Target, the CRISPR-associated endonuclease Cas2 from Frankiaceae: MTEPDGRFLVSFDVSSDRRRRKVATALERHGPKVLRSVYDLDLSVGRLDRLAARLTGLVEPDDHIVIVPYCPRCRQ

Starting binder, an antibody Fv: VH: QVQLQESGPGLVKPSETLSLTCTVSGYSITDDDLSNWIRQPFGKGLEWMGYIVGEQIAVFNPSLKNRVTISRDTSKNQFSLKLSSVTAADTAVYYCARSRRNRRDAYWGQGTTVTVSS VL: DIQMTQSPSSLSASVGDRVTITCRASQDISNRLNWYQQKPGKAPKLLIYYASTLQSGVPSRFSGSGSGTDYTFTISSLQPEDIATYFCQQYYGVYPTFGGGTKLEIK

In silico complex, binder last:
């Protein structure tokens, strides 16, 4: 049985232009940019876990990525 | 043997920041581990607060997003919670817990009580 | 989110009794359900995962069943050491949610 898709707001604070672009490219595959350094993603829990694992390889200690699940019907 | 232990001040004044640390033994925290904070206000149900994976990637409960910070120190095998702008409603038992990506094999600490009071 | 409704909130039973606790999910969670035992002052202990699979080292008097939205935890013959709070937890959704717990007392 497939896991349900979820909606996530992802924001990041990445100081390097090069690293920031790599993070943005990884996020773009799952949804659009809605603000500078903020993406609105549509993916399953399993795909979120894989994305998070990929992101750990792209970031450095001073970088921060925050993911917040949300209800799309509640935020029309 | 896997063990998690919460530590930190048991009393915090309103409007201040609650700060707790979870010390882990029996395993080294890896990028496959979800390092969670869960709390239970007295007389109420358990509430998941968030987790960290890696050192930089946090997932937070929407109801607490603006107040919660979770961080990890891999060299000390520890992870930490900060909850800002606390009120009496934040009085609870706080647990740290480890789960894997399948989210089923969880190990919990014994919990620590934090009281928010003047 | 996925709400978990657990009943009863408390239960008193005699040694040797069959004890039944239920959890209902607000949507189908496809057996992604844990049952925990928590004794006073101790860490919660995982007893059952995937709704019905007994964790290693857990006595066979504990069991779980159910599917979809309705799940049941059973102690076939209550023992004195089973005094604890029991709670369910779903891991189907993006983040876990928990039943309200059942405080089990002897007599």
């Amino acid at each position: 049985m497939t896991e349900p898709d979820g909606r996530f707001l992802v924001s990041f604070d990445v100081s390097s232009d090069r690293r920031r672009r790599k993070v943005a490219t990884a996020l773009e595959r799952h949804g659009p940019k809605v603000l500078r350094s903020v993406y609105d993603l549509d993916l399953s829990v399993g795909r979120l876990d894989r994305l998070a694992a990929r992101l750990t390889g792209l970031v450095e200690p001073d970088d921060h990525i925050v993911i917040v699940p949300y209800c799309p019907r509640c935020r029309q | 043997q896997v063990q998690l232990q919460e530590s930190g001040p048991g009393l915090v004044k309103p409007s201040e920041t609650l700060s707790l640390t979870c010390t882990v033994s029996g395993y080294s925290i890896t990028d496959d581990d979800l390092s969670n904070w869960i709390r239970q206000p007295f007389g109420k149900g358990l509430e998941w607060m968030g987790y960290i994976v890696g050192e930089q990637i946090a997932v937070f409960n929407p109801s607490l997003k603006n107040r919660v910070t979770i961080s990890r120190d891999t060299s000390k095998n520890q992870f930490s919670l900060k909850l800002s702008s606390v009120t009496a409603a934040d009085t609870a038992v706080y647990y740290c817990a480890r789960s894997r990506r399948n989210r089923r094999d969880a190990y919990w600490g014994q919990g620590t009580t934090v009281t928010v009071s003047s | 989110d996925i709400q978990m409704t657990q009943s009863p909130s408390s239960l008193s039973a005699s040694v040797g009794d069959r004890v039944t606790i239920t959890c209902r999910a607000s949507q189908d969670i496809s057996n992604r359900l844990n049952w925990y035992q928590q004794k006073p002052g101790k860490a919660p202990k995982l007893l059952i995962y995937y709704a019905s699979t007994l964790q290693s080292g857990v006595p066979s008097r504990f069991s779980g069943s159910g599917s979809g939205t309705d799940y049941t935890f059973t102690i076939s013959s209550l023992q004195p050491e089973d005094i604890a709070t029991y709670f369910c937890q779903q891991y189907y959704g993006v983040y876990p949610t928990f039943g309200g717990g059942t405080k089990l007392e002897i007599k």

The site on Cas2 combines a strand running from His64 to Pro69, a helix face spanning Val45 to Thr56, the loop between them, and several residues near the N-terminus. In the starting design, CDR-H2 lies along the strand and makes backbone hydrogen bonds with Ile65 and Ile67. CDR-H3 meets the helix, while CDR-L3 reaches Pro4, Phe8, Val45 and Pro69.

Binder residues carry the prefix H: or L: for the heavy or light chain, and target residues have none. Numbering is sequential along each chain and follows no antibody scheme. All structures and effects come from comparing computed predictions, and none is measured. Each candidate is built on the reference, the best design so far, and judged against it.

The first candidate carries H:Arg103→Tyr in CDR-H3, where the arginine rests against Val45 and forms a salt bridge with Asp49. The modelled interface deteriorates, and the starting design remains the reference. The variant cannot be placed reliably on the target, so the tyrosine's contacts are unknown. Losing the positive charge opposite Asp49 is a likely cause.

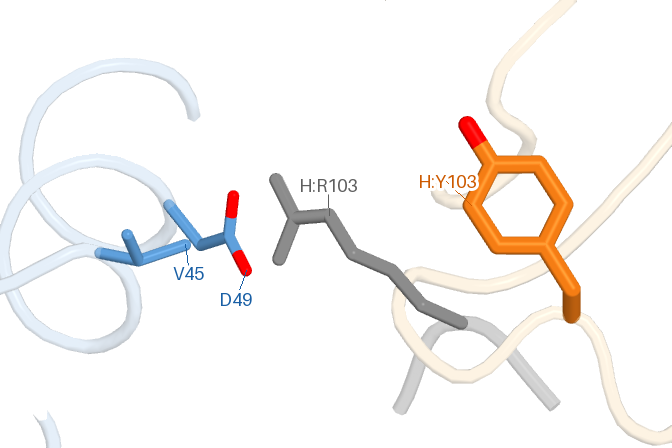
H:Arg103→Tyr is shown with the old side chain in gray, the new one in orange, and target residues Val45 and Asp49 in blue. Only one of the repeated predictions is pictured each time, with dashes for its possible hydrogen bonds; the text goes by what most predictions agree on, which may be fewer bonds.

H:Tyr51→Phe removes the hydroxyl from a CDR-H2 residue that only grazes Leu48 and Asp49. The modelled interface deteriorates sharply, and no dependable pose emerges. Such light contacts do not explain so large an effect, though the hydroxyl may help hold the binder's own loops in shape.

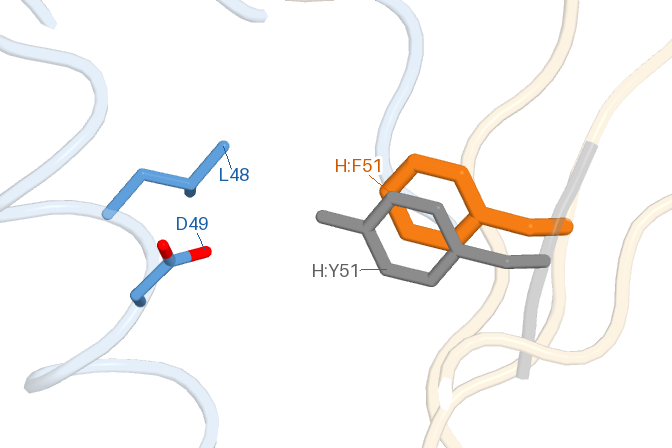
H:Tyr51→Phe is shown beside target residues Leu48 and Asp49.

The next candidate pairs H:Ala58→Tyr with L:Ser30→Leu. The alanine, in CDR-H2, makes backbone hydrogen bonds with Ile65 and Ile67, and the serine, in CDR-L1, brushes Met1. Together the mutations cause a large deterioration of the modelled interface and leave the binder's placement uncertain. A bulky ring might disturb the strand pairing, but this candidate cannot separate the two changes.

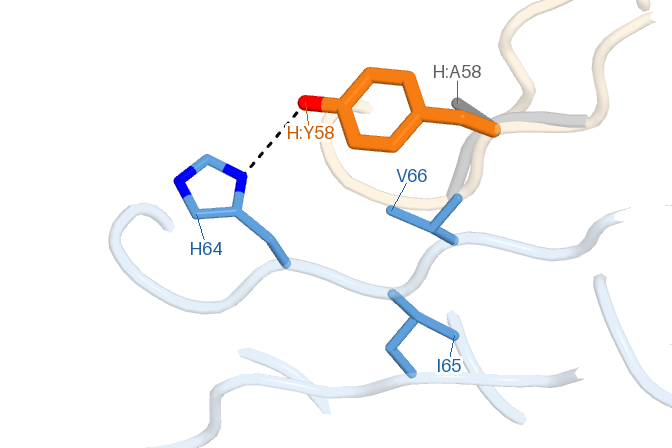
H:Ala58→Tyr is shown with target residues His64, Ile65 and Val66.

L:Ser30→Tyr changes only the serine that lies in faint contact with Met1. Here the modelled interface deteriorates. With no trustworthy pose to inspect, one can only suggest that a large aromatic group suits this edge of the site less well than a small polar one.

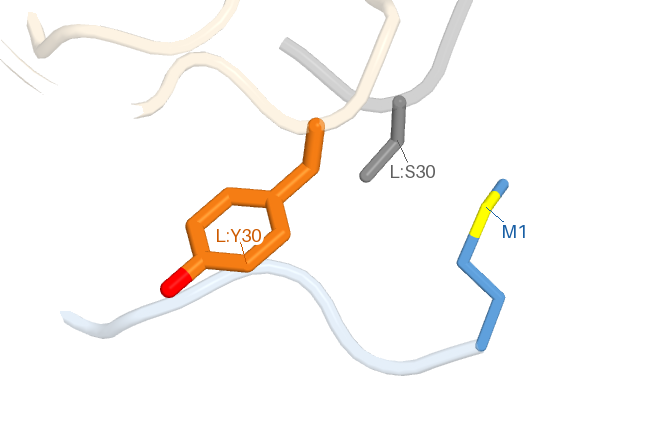
L:Ser30→Tyr appears next to the target's Met1.

H:Val53→Lys and H:Ala58→Asp put two charges into CDR-H2. The valine lightly touches Ala52 and Thr56 on the helix, and the alanine pairs with the target strand. The modelled interface deteriorates severely, and the prediction settles on no clear arrangement. Burying a charge near this largely nonpolar surface could be costly, although either mutation or both may be responsible.

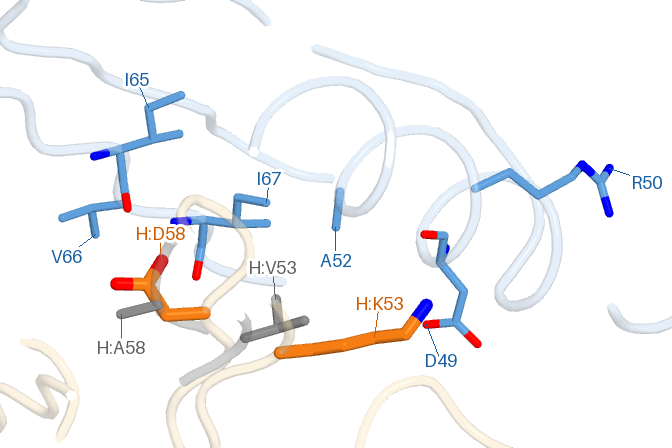
H:Ala58→Asp and H:Val53→Lys are laid onto the earlier design's pose, with target residues Asp49, Arg50, Ala52 and Ile65 to Ile67.

In CDR-L3, L:Tyr92→Val replaces a ring that sits against Pro4. The modelled interface improves, and this candidate becomes the reference. The valine touches both Met1 and Pro4, and nearby L:Val94 gains contact with Leu48, while H:Lys65 loses Val68. A compact hydrophobic side chain plausibly lets the loop settle closer to the target.

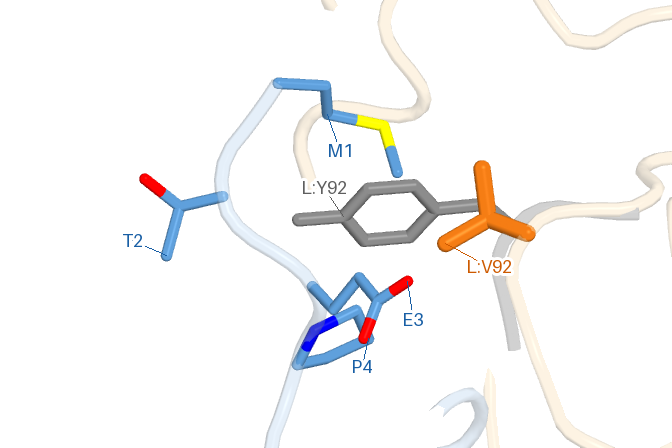
L:Tyr92→Val is shown with target residues Met1 to Pro4.

L:Tyr95→Gln exchanges another CDR-L3 ring, this one lying against Pro69. Again the modelled interface improves, and the mutation joins the reference. The glutamine only skims Pro69, H:Val59 loses its own contact with that proline, and H:Lys65 regains Val68. These contacts offer no clear reason for the gain, though a slimmer, flexible side chain may relieve crowding.

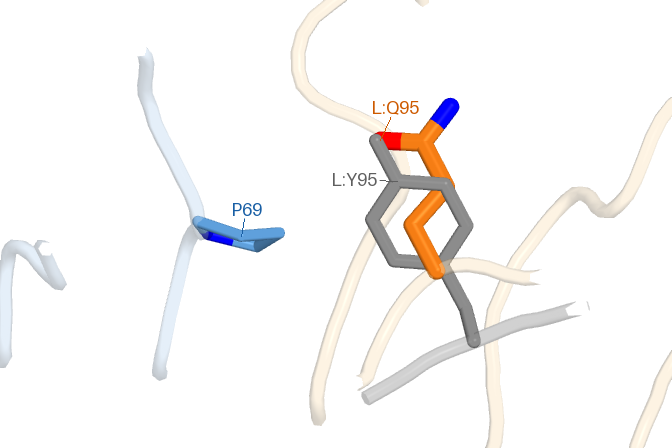
L:Tyr95→Gln appears beside the target's Pro69.

H:Gln56→Leu is combined with H:Arg103→Tyr. The glutamine, in CDR-H2, lies against Val59, Glu60 and Asp63 and shares a backbone hydrogen bond with Ile65, while the arginine pairs with Asp49. The result is a steep deterioration of the modelled interface, with no reliable pose. Both mutations remove a polar partner from acidic target residues, which may explain the loss, but the leucine's own share is unknown.

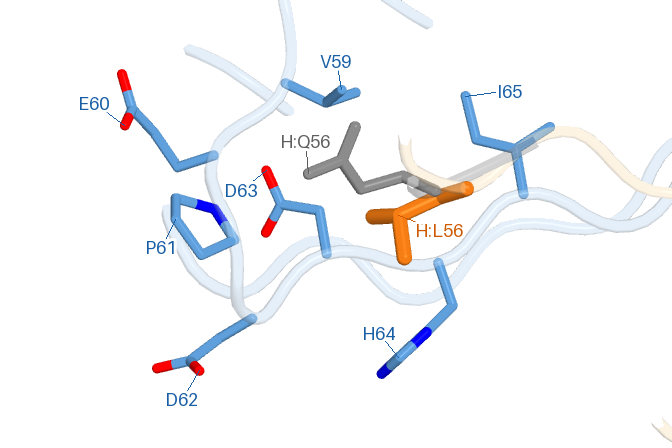
H:Gln56→Leu is laid onto the earlier design's pose, alongside target residues Val59 to Ile65.

L:Arg32→Tyr alters a CDR-L1 residue in marginal contact with Met1. The modelled interface deteriorates greatly. The tyrosine finds no stable partner on the target. The lost touch on Met1 seems too small to account for this, so the positive charge, close to the acidic Glu3, may be what matters.

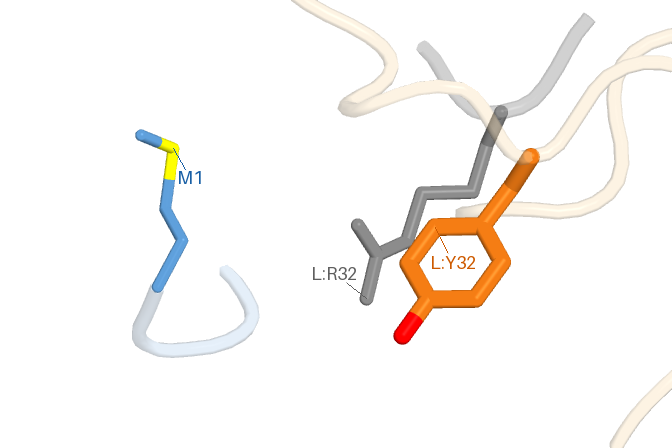
L:Arg32→Tyr is shown near the target's Met1.

L:Arg32→Lys replaces the same arginine beside Met1 with another basic residue. The modelled interface is essentially unchanged, so the reference keeps arginine. The lysine forms a salt bridge with Glu3, and L:Val94 trades Pro69 for Val45. Read alongside the tyrosine result, this suggests that charge counts for more here than the exact shape of the side chain.

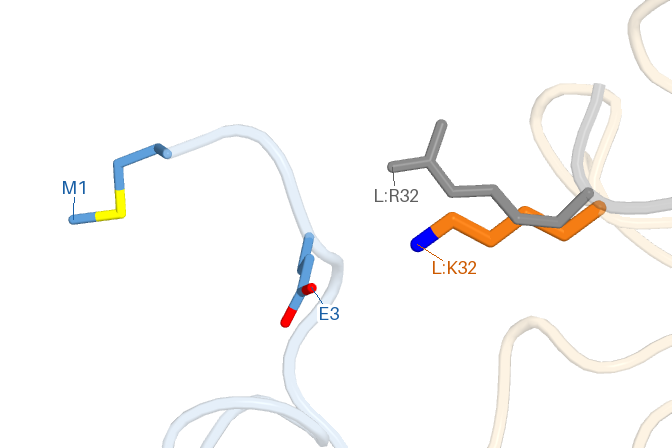
L:Arg32→Lys is shown with target residues Met1 and Glu3.

H:Arg101→Asp reverses the charge of a CDR-H3 residue that leans on Asp49. A large deterioration of the modelled interface follows. The aspartate holds no lasting contact with the target and the binder shifts, with H:Val59 regaining Pro69 while H:Lys65 loses Val68 and L:Val94 loses Phe8. Repulsion between the new carboxylate and Asp49 is the probable reason.

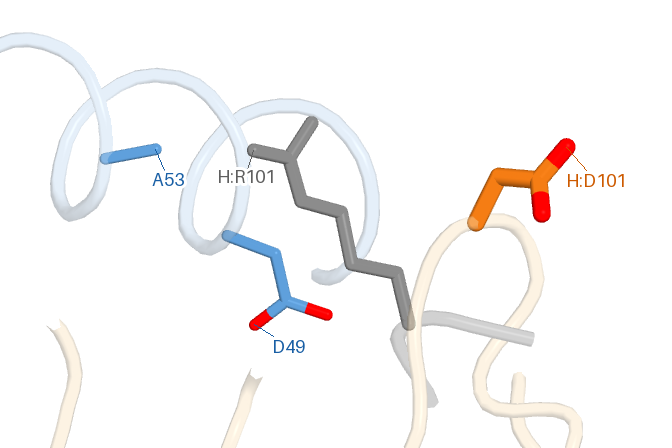
H:Arg101→Asp appears with target residues Asp49 and Ala53.

H:Ala58→Ile enlarges the residue whose backbone pairs with Ile65 and Ile67. The modelled interface deteriorates sharply. Yet those hydrogen bonds persist and contacts are added: H:Gln56 bonds to the backbone of Glu60, H:Ile57 meets Ile67, and L:Val94 meets Val45. The contacts do not explain the outcome, although a bulky, branched side chain may strain the fit.

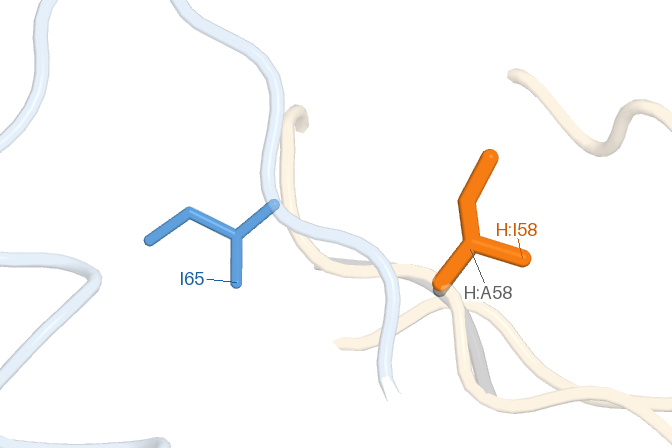
H:Ala58→Ile is shown beside the target's Ile65.

H:Ala58→Tyr is now made alone, at the same position opposite Ile65 and Ile67. The modelled interface deteriorates severely, and the binder has no well-defined placement. Tyrosine is therefore damaging without any accompanying mutation at L:Ser30. Together with isoleucine, it points to limited room where the two backbones meet.

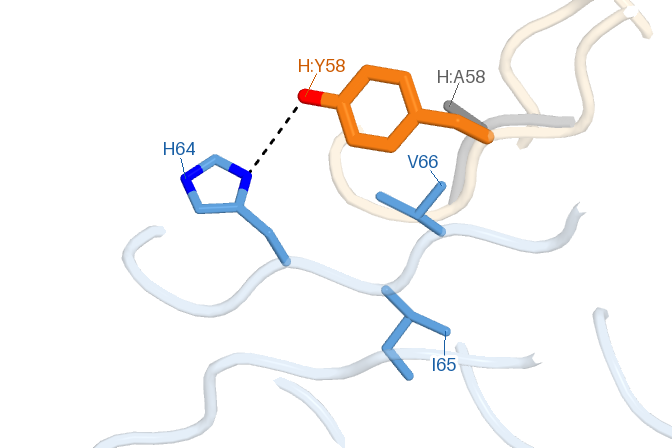
H:Ala58→Tyr appears alongside target residues His64 to Val66.

Another candidate joins H:Leu34→Gln to H:Ala58→Ser. The leucine, in CDR-H1, has no consistent target contact, and the alanine makes the backbone bonds to Ile65 and Ile67. The modelled interface improves, and both mutations pass into the reference. H:Gln34 forms a hydrogen bond with Asp49 and H:Ser58 preserves the strand pairing, while H:Ile57 loses Ala52 and Thr56 and H:Lys65 loses Val68. The new bond may help, and serine seems small enough to fit, but neither mutation can be credited alone.

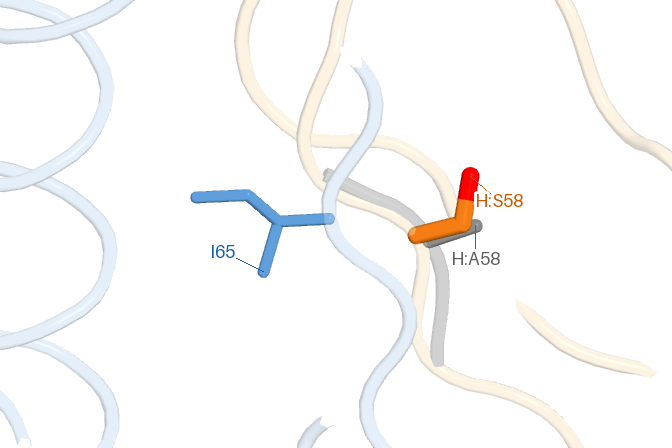
H:Ala58→Ser is shown with the target's Ile65.

H:Arg103→Tyr is repeated on this updated reference, where the arginine still forms its salt bridge with Asp49. This time the modelled interface deteriorates by a wide margin. The tyrosine makes no persistent contact with the target. The neutral hydrogen bond from H:Gln34 apparently cannot stand in for a charged partner to Asp49.

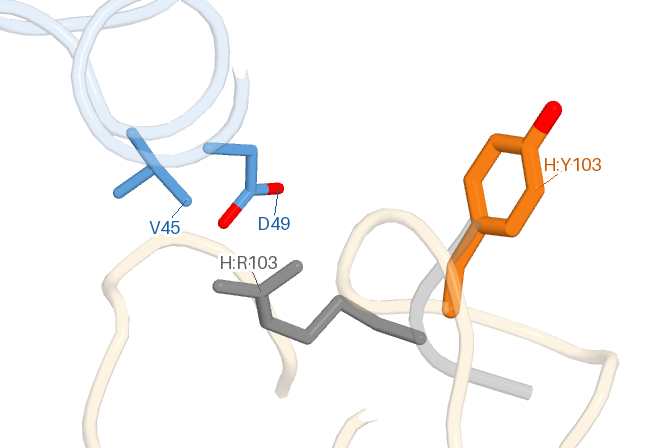
H:Arg103→Tyr appears beside target residues Val45 and Asp49.

L:Gly93→Pro changes a CDR-L3 glycine that just reaches Val45. The modelled interface deteriorates, and the reference is retained. The proline itself makes broad contact, with Pro4, Asp5, Gly6, Phe8 and Val45. Elsewhere H:Asp31 gains Thr56, H:Trp48 gains Pro69 and L:Arg32 gains Glu3, but L:Val94 loses Phe8, Leu48 and Pro69. The rigid ring may reshape the loop and pull its neighbour out of more valuable hydrophobic packing.

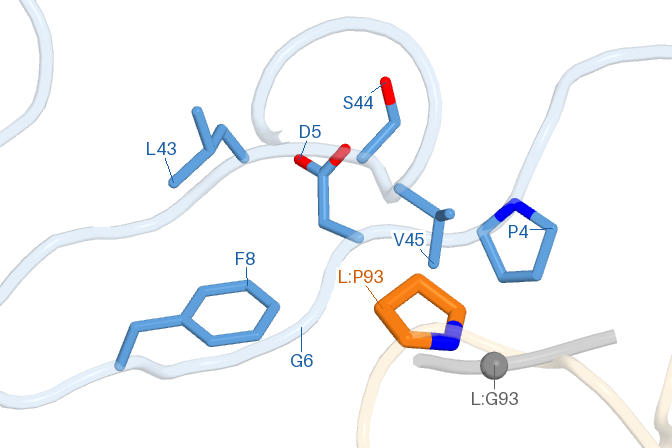
L:Gly93→Pro is shown among target residues including Pro4, Asp5, Gly6, Phe8 and Val45.

L:Gly93→Gln puts a polar side chain on the same glycine at the fringe of Val45. The modelled interface improves, and the candidate becomes the reference. The glutamine also touches Val45 only lightly, and L:Val94 loses Pro69 but keeps Phe8 and Leu48. No new contact accounts for the gain. Glutamine may steady the loop without imposing the backbone geometry of proline.

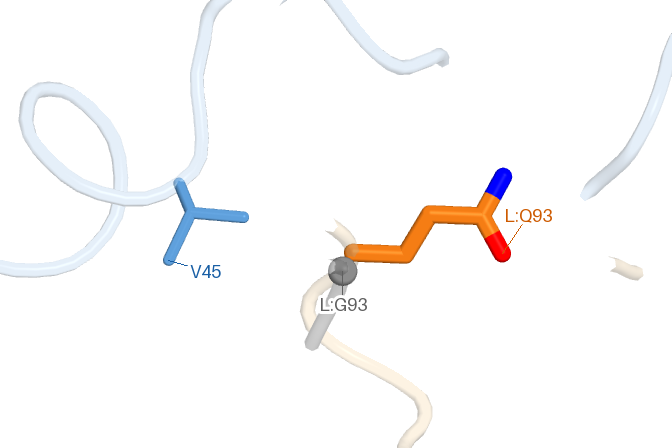
L:Gly93→Gln is shown next to the target's Val45.

The best design overall carries H:Leu34→Gln, H:Ala58→Ser, L:Tyr92→Val, L:Gly93→Gln and L:Tyr95→Gln. Its modelled interface is greatly improved over the start and is predicted with confidence.

Final binder: VH: QVQLQESGPGLVKPSETLSLTCTVSGYSITDDDQSNWIRQPFGKGLEWMGYIVGEQISVFNPSLKNRVTISRDTSKNQFSLKLSSVTAADTAVYYCARSRRNRRDAYWGQGTTVTVSS VL: DIQMTQSPSSLSASVGDRVTITCRASQDISNRLNWYQQKPGKAPKLLIYYASTLQSGVPSRFSGSGSGTDYTFTISSLQPEDIATYFCQQYVQVQPTFGGGTKLEIK

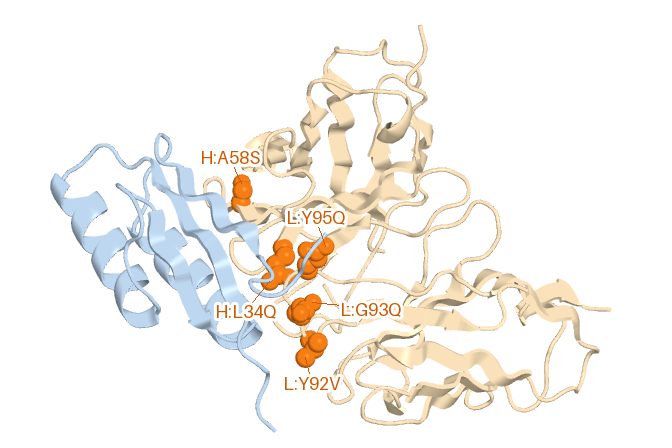
The whole final complex is shown with the target in pale blue, the binder in pale orange, and the side chains that differ from the start as orange spheres.

Against this target, the predictions favor a binder that pairs CDR-H2 with the exposed strand. H:Gln56, H:Ser58 and H:Phe60 supply backbone hydrogen bonds to Ile65 and Ile67. Around them, the hydrophobic H:Ile57, H:Val59 and H:Phe60 cover Leu55 and Ile65 to Ile67, and framework residues H:Pro62 and H:Lys65 extend the contact along the strand. Position H:58 is best kept small, as alanine or serine, with isoleucine and tyrosine avoided.

The target's acidic residues call for positive or hydrogen-bonding partners. Asp49 is met by H:Arg101, H:Arg103 and H:Gln34, and Glu3 by L:Arg32, where lysine serves about equally well. Every tested mutation that removes one of these positive charges makes the modelled interface deteriorate.

In CDR-L3, the predictions prefer a compact valine at L:92 against Pro4 and glutamines at L:93 and L:95, with L:Val94 seated on Phe8, Val45 and Leu48. They disfavor proline at L:93 despite its added contacts. They also disfavor tyrosine at L:30 and removal of the H:Tyr51 hydroxyl, so a residue that scarcely meets the target is not necessarily free to change.